How does a small protein grip a helical surface where aromatic and aliphatic side chains lie among charged and polar ones? It has to cover the greasy groups without stranding the polar ones away from water. Here the surface belongs to a DUF2383 domain-containing protein from Spirosomataceae, and the binder is an 84-residue helical minibinder.

Target sequence: MEKHQEIIEVLNELIEINISRLEGYQKATTDVFDEDLKVLFEGMVNESTLFENQIADFVISLGGEPAKDCTFVGKIHQIWIDFKAAVSANNRHAILSSCEFGDEQAILAYDAILEIDEVQKTPELQRFLSGQRQAIDESLKIIRSLLHATHNADAELETLRNQEN

Starting binder: SRLKRRAMKMFAKTLTKLRPADIERILEKFLEHFKDDIELLEDFIDLLELVAEEAEEEGNEELLEITLSFIERTKRILEEVKAQ

Predicted complex (target, then binder):
Amino acid sequence: MEKHQEIIEVLNELIEINISRLEGYQKATTDVFDEDLKVLFEGMVNESTLFENQIADFVISLGGEPAKDCTFVGKIHQIWIDFKAAVSANNRHAILSSCEFGDEQAILAYDAILEIDEVQKTPELQRFLSGQRQAIDESLKIIRSLLHATHNADAELETLRNQEN
Amino acid sequence: SRLKRRAMKMFAKTLTKLRPADIERILEKFLEHFKDDIELLEDFIDLLELVAEEAEEEGNEELLEITLSFIERTKRILEEVKAQ
């Protein structure tokens, strides 16, 4: 029991993180109007669903019980997404910014867990989790690229508006 | 857990950047969602305490007053739910 207890606990934290991430992207899909973003966000939902399932299999192999719910911060994040979508003049930018925050939280969680001694002593697990972290990081880069494009467009419109007066 | 506290601290910093009226609105929405769940209410108090800490560090008295009001209100609701 205690032999695998620490690893099971940290893996369950990553299950909860991936549930938080997929539910956040589900909320974002509901709130956004842009069809290109709905398709992208559904991809992120599928990504974290896969990661949750992969981690759950590992937990079961260690004799543990996989976590089944998101984190408290995940629940806050879903409410935050609804709020920002409702109050922001730029719906696309507000939702993308909220998704960026969520992905950053997921990466921070992976980084913290990858530094744990018992994980570093388990090369298969370390490689497995590093791969998931890398995939989330690539998804975050896509979100940031879309934010950069949105921000630049808004800045140009603001400049043009000021010049016309 | 340490991950939970880190995530809440990062979110608290995000909240401190909102206008006071927006802060009141979002905190009200959180409370409405959590009002019947003891564990969520306890976690919400922890979040609010981190917001208060950030408000103090930034010298933001208006945010601090709003946050302290929500802490008091949330603690009352928590006690009412526990009494049921």

All structures are computed, and each effect reflects a prediction model's rating of the interface, not a measurement. Every swap is made in the binder, and each mutant is compared with the template, the best design so far.

Problem. S1 grazes target E13, while F34 in helix 2 rests on target F72, I76 and I79. What do S1N and F34Y do together?

Solution. The mutant comes out far behind in the prediction, and the model cannot place it reliably. A hydroxyl may be unwelcome among those nonpolar side chains, but the two swaps are not separated.

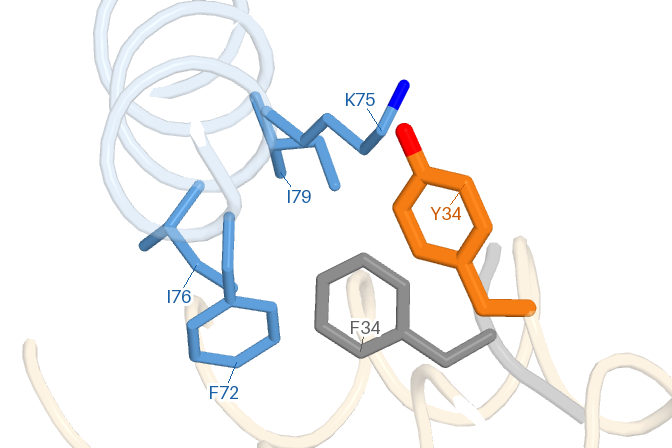
F34Y beside target F72, K75, I76 and I79, with the old side chain gray, the new one orange and target residues blue. These views use one predicted model apiece and draw its polar contacts as dashes; the text counts only contacts that most of the models share.

Problem. K29 in helix 2 lies against target F83. How does the charge reversal K29E fare?

Solution. Predicted affinity is lower. E29 leaves F83 and only brushes target I79, and binder M10 loses target Q105. Glutamate probably offers the ring less nonpolar surface than lysine's long stem.

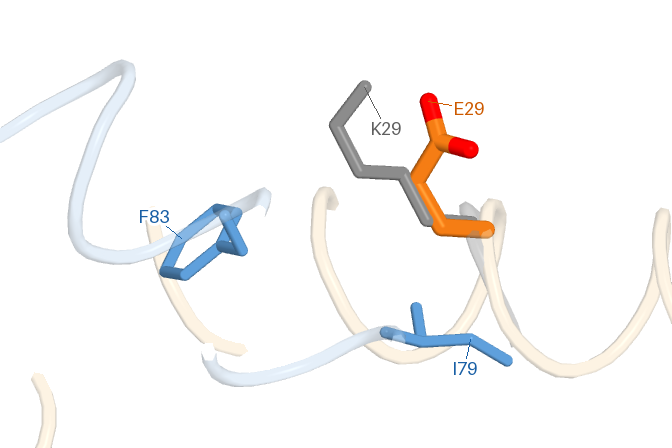
K29E with target I79 and F83.

Problem. D22 in helix 2 also meets target F83. What follows from D22I?

Solution. The calculation disfavors it. I22 still meets F83, while binder M10 loses target Q105. Aspartate may suit the start of this helix better than a branched, greasy residue.

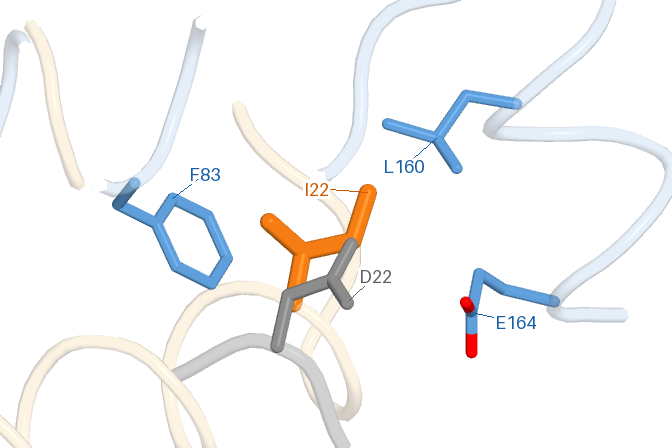
D22I with target F83, L160 and E164.

Problem. D43 in helix 3 touches target F72. What is the effect of D43L?

Solution. By the model, this mutant is much less likely to bind. L43 keeps F72, while binder L3 shifts from target E13 to A112. Leucine seems a natural partner for a ring, and the contacts do not explain so large a loss.

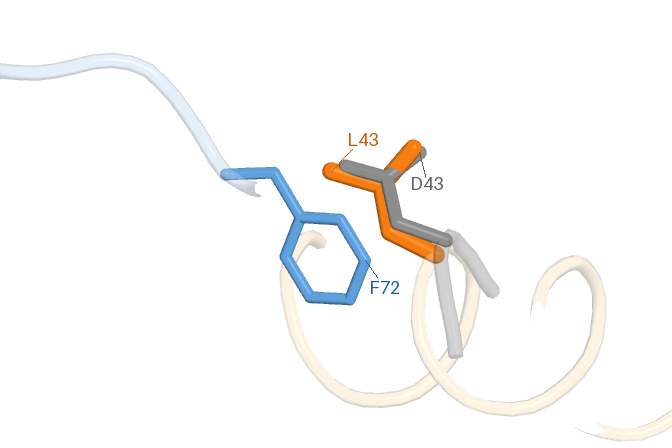
D43L with target F72.

Problem. L47 in helix 3 sits against target F72 and I76. How does L47M compare?

Solution. Predicted affinity is far lower. Methionine keeps both partners, but binder L3 loses target I113 and binder L15 loses target W80. Leucine's branched shape may help seat the whole binder.

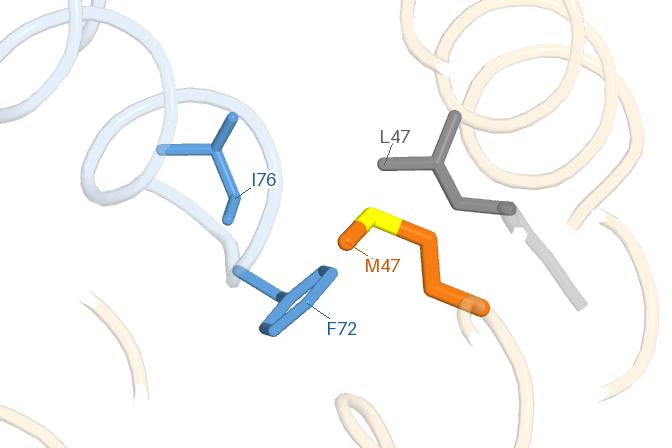
L47M with target F72 and I76.

Problem. S1 skims target E13, and D22 contacts target F83. What happens with S1R and D22V?

Solution. The pair comes out behind in the prediction. R1 remains marginal, V22 touches target F83 and E164, and binder T14 loses target W80. This again suggests that branched hydrophobic residues suit position 22 poorly, though S1R may contribute.

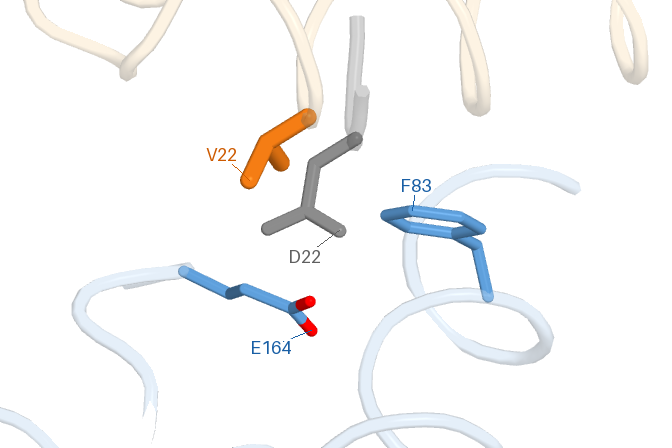
D22V with target F83 and E164.

Problem. In helix 2, R25 leans on target F83, and F34 on target F72, I76 and I79. What comes of R25E with F34Y?

Solution. The calculation strongly disfavors them. E25 keeps F83, but Y34 trades its nonpolar partners for target K75, and helix 1 contacts rearrange. Both mutants carrying F34Y fare badly, hinting that the patch rejects a hydroxyl, although neither isolates it.

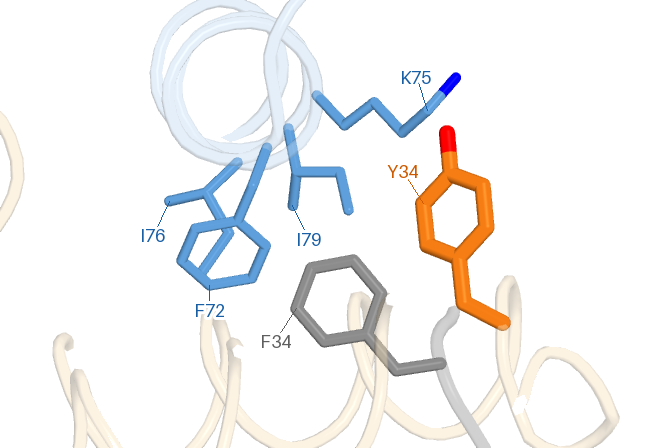
F34Y with target F72, K75, I76 and I79.

Problem. T14 in helix 1 touches target W80. What does T14Q do?

Solution. Predicted affinity is much higher, and this mutant becomes the template. Q14 keeps W80 and also reaches target F101. The longer side chain plausibly spans both rings while its amide stays within reach of water.

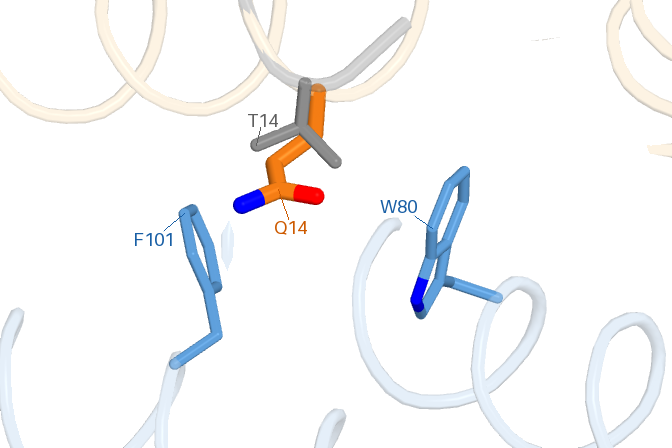
T14Q with target W80 and F101.

Problem. F30 in helix 2 covers target I76 and I79, and L40 in helix 3 now meets target F72 and K75. How do F30V and L40Q fare?

Solution. They fall far behind in the prediction. V30 keeps its partners, but Q40 hardly reaches its own. Binder F34 moves from target I79 to K75, and binder L47 loses target I76. Less nonpolar bulk probably loosens this region.

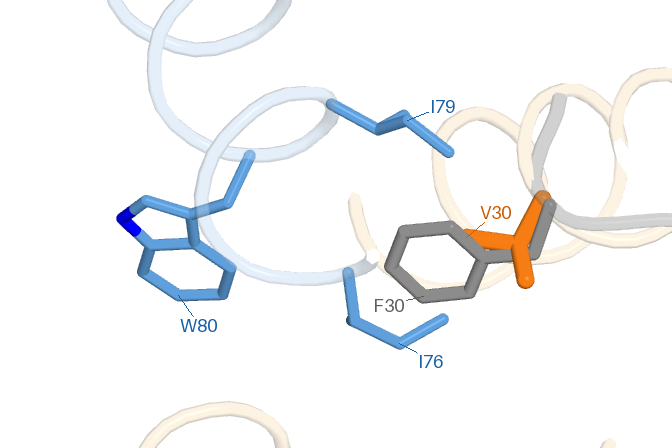
F30V with target I76, I79 and W80.

Problem. With F30 again on target I76 and I79, and L40 on target F72 and K75, what about F30H and L40A?

Solution. The model finds binding much less likely and gives no dependable arrangement. A more polar ring and a shortened side chain may leave the greasy surface poorly covered, but their shares are unknown.

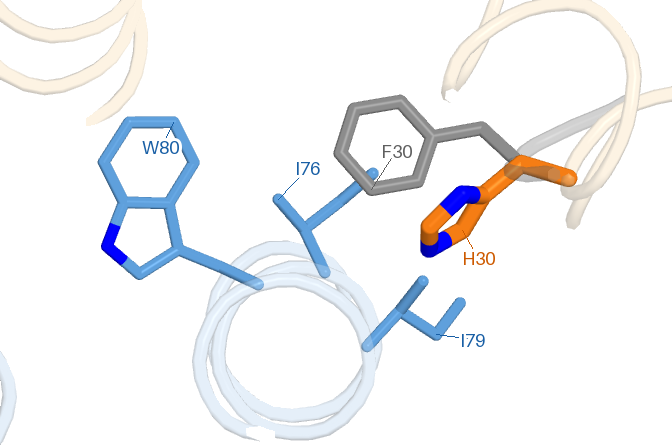
F30H laid onto the template's pose, with target I76, I79 and W80.

Problem. M10 in helix 1 contacts target Q105 and L108. What is the result of M10E?

Solution. Predicted affinity is about the same, so the template keeps methionine. E10 holds Q105 and exchanges L108 for target F101. The position seems exposed enough to tolerate a charge.

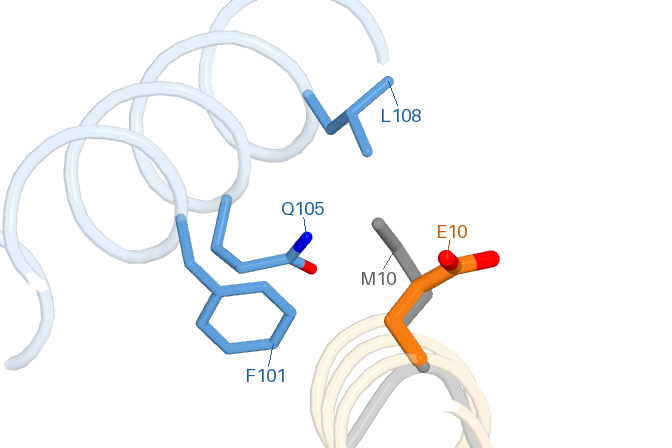
M10E with target F101, Q105 and L108.

Problem. F30 lies over target I76 and I79. How does F30I do alone?

Solution. It is disfavored by the calculation. I30 retains both partners, while binder F34 gains target K75 and binder L40 loses target F72. Hydrophobicity alone seems insufficient, so the ring's size or shape probably matters.

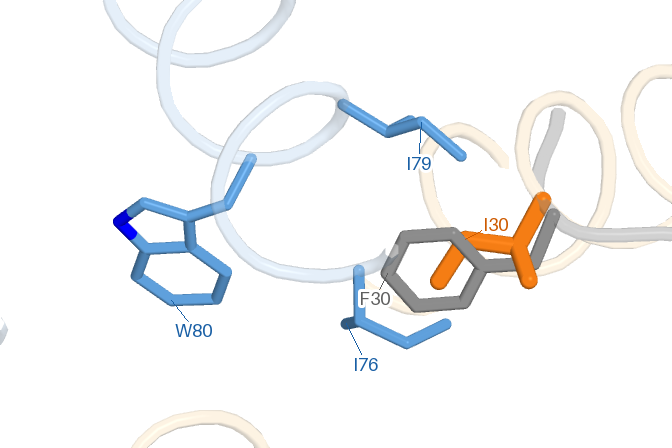
F30I with target I76, I79 and W80.

Problem. F11 in helix 1 nestles among target I76, W80 and F101. What does F11Y change?

Solution. The prediction is roughly level, and the swap is not kept. Y11 adds target V73 and a hydrogen bond to target H77, while binder M10 and L40 lose target L108 and F72, respectively. The new bond may merely repay the cost of taking the hydroxyl out of water.

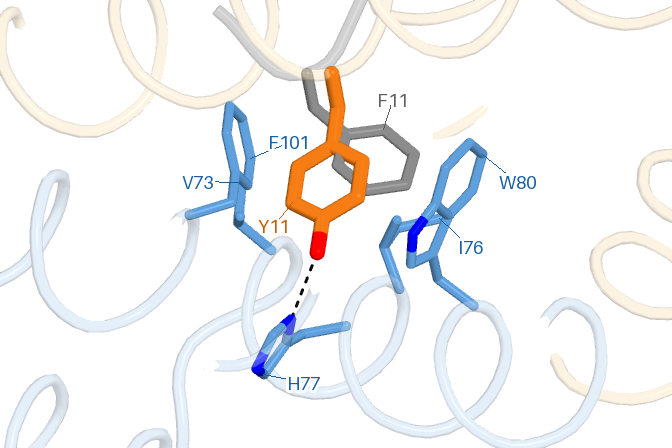
F11Y with target V73, I76, H77, W80 and F101.

Problem. A7 in helix 1 touches target V73, and F44 in helix 3 just grazes target F72. What do A7L and F44Y bring?

Solution. The mutant comes out ahead in the prediction, and both swaps join the template. L7 keeps V73 and reaches target Q105, with a backbone hydrogen bond to it, while Y44 settles against F72. Binder S1 also gains a hydrogen bond to target E13. Fuller packing is a likely reason, but neither swap can take sole credit.

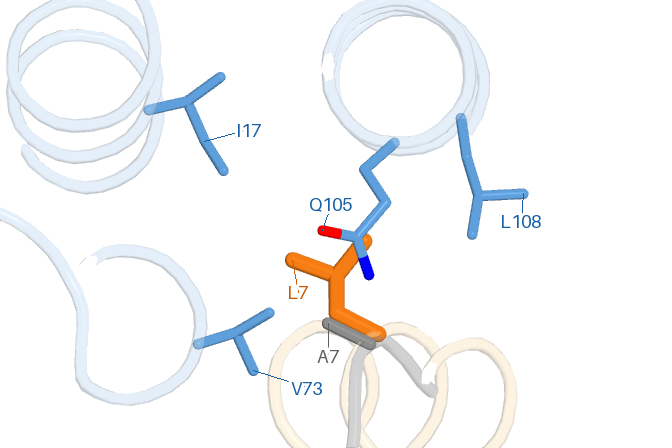
A7L with target I17, V73, Q105 and L108.

Problem. F11 now contacts target I76, H77, W80 and F101, and Q14 shares the last two. How do F11M and Q14F compare?

Solution. Predicted affinity is far lower. F14 keeps both rings, but M11 loses H77 and W80 while picking up target V73. Losing the aromatic at 11 may be responsible, or phenylalanine may crowd position 14.

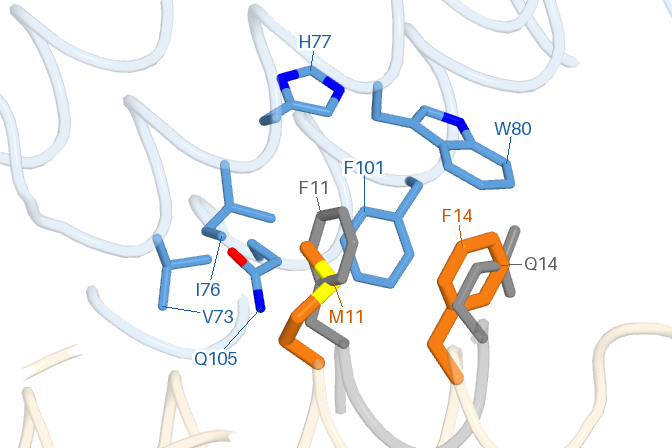
F11M and Q14F with target V73, I76, H77, W80, F101 and Q105.

Problem. K29 still rests on target F83. What happens with K29I?

Solution. The calculation has no clear preference, and lysine stays. I29 preserves the F83 contact that glutamate loses, suggesting that nonpolar surface matters more here than positive charge.

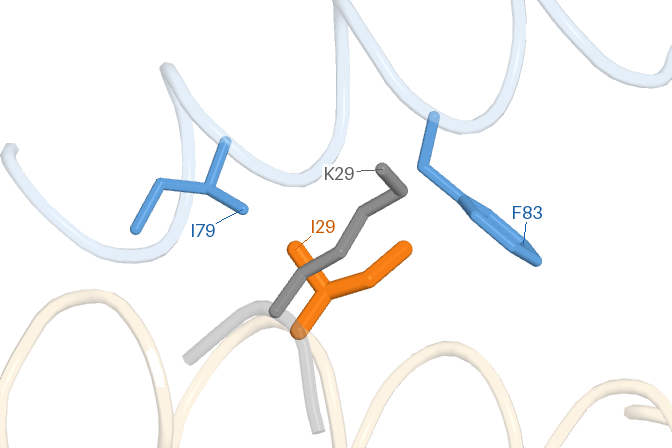
K29I with target I79 and F83.

Problem. R6 in helix 1 lies along target L108. What does R6M do?

Solution. By the model, binding is about as likely, so the template stands. M6 also meets L108, presumably doing the job of arginine's hydrocarbon stem.

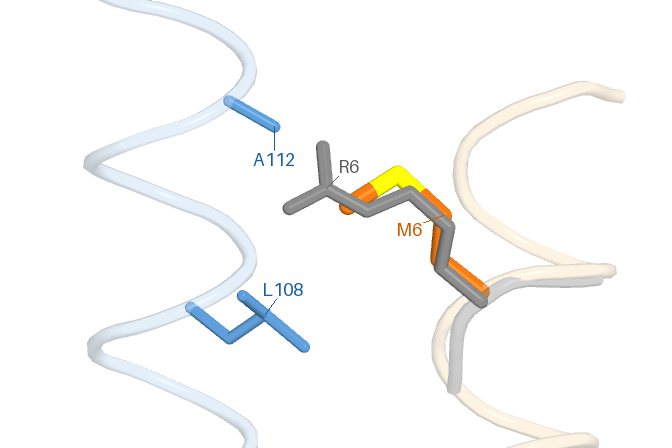
R6M with target L108 and A112.

Problem. L63 in helix 4 has no lasting contact with the target. How does L63A fare?

Solution. Predicted affinity is essentially unchanged, and leucine is retained. A63 also stays clear of the target, which probably explains the tolerance. The hydrogen bond from binder S1 to target E13 disappears, so it seems dispensable.

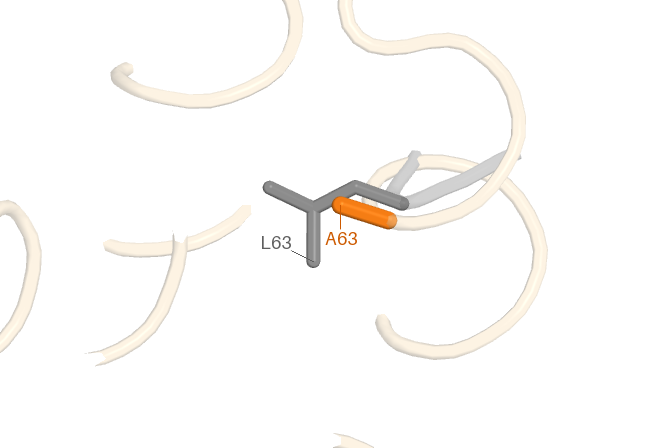
L63A, with no target residue close enough to be drawn.

The best design overall carries A7L, T14Q and F44Y. It comes out far ahead of the start in the prediction, with a confidently modelled interface.

Final binder: SRLKRRLMKMFAKQLTKLRPADIERILEKFLEHFKDDIELLEDYIDLLELVAEEAEEEGNEELLEITLSFIERTKRILEEVKAQ

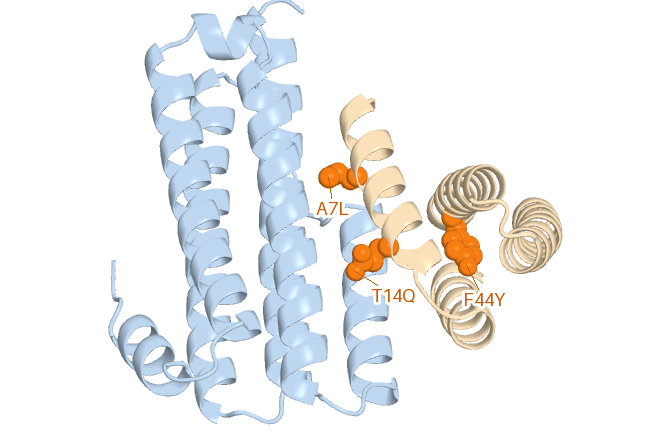
The whole final complex, with the target pale blue, the binder pale orange and the side chains of A7L, T14Q and F44Y as orange spheres.

The predictions favor a binder that covers two neighbouring nonpolar patches. At target W80 and F101, they favor an aromatic ring at binder position 11, either phenylalanine or tyrosine, and glutamine at 14 to reach both rings. At target F72, I76 and I79, they favor phenylalanine at binder 30, leucine at 47 and, on the evidence of paired swaps only, phenylalanine at 34 and leucine at 40. Leucine at 7 and tyrosine at 44 are favored as a pair.

The edges are more forgiving in the model: binder position 6 accepts arginine or methionine, 10 methionine or glutamate, and 29 lysine or isoleucine. The predictions argue against glutamate at 29, a smaller side chain at 30, methionine at 47 and probably a hydroxyl at 34. They also favor keeping binder D22 and D43 over the greasy replacements tried, even though each sits beside a target ring.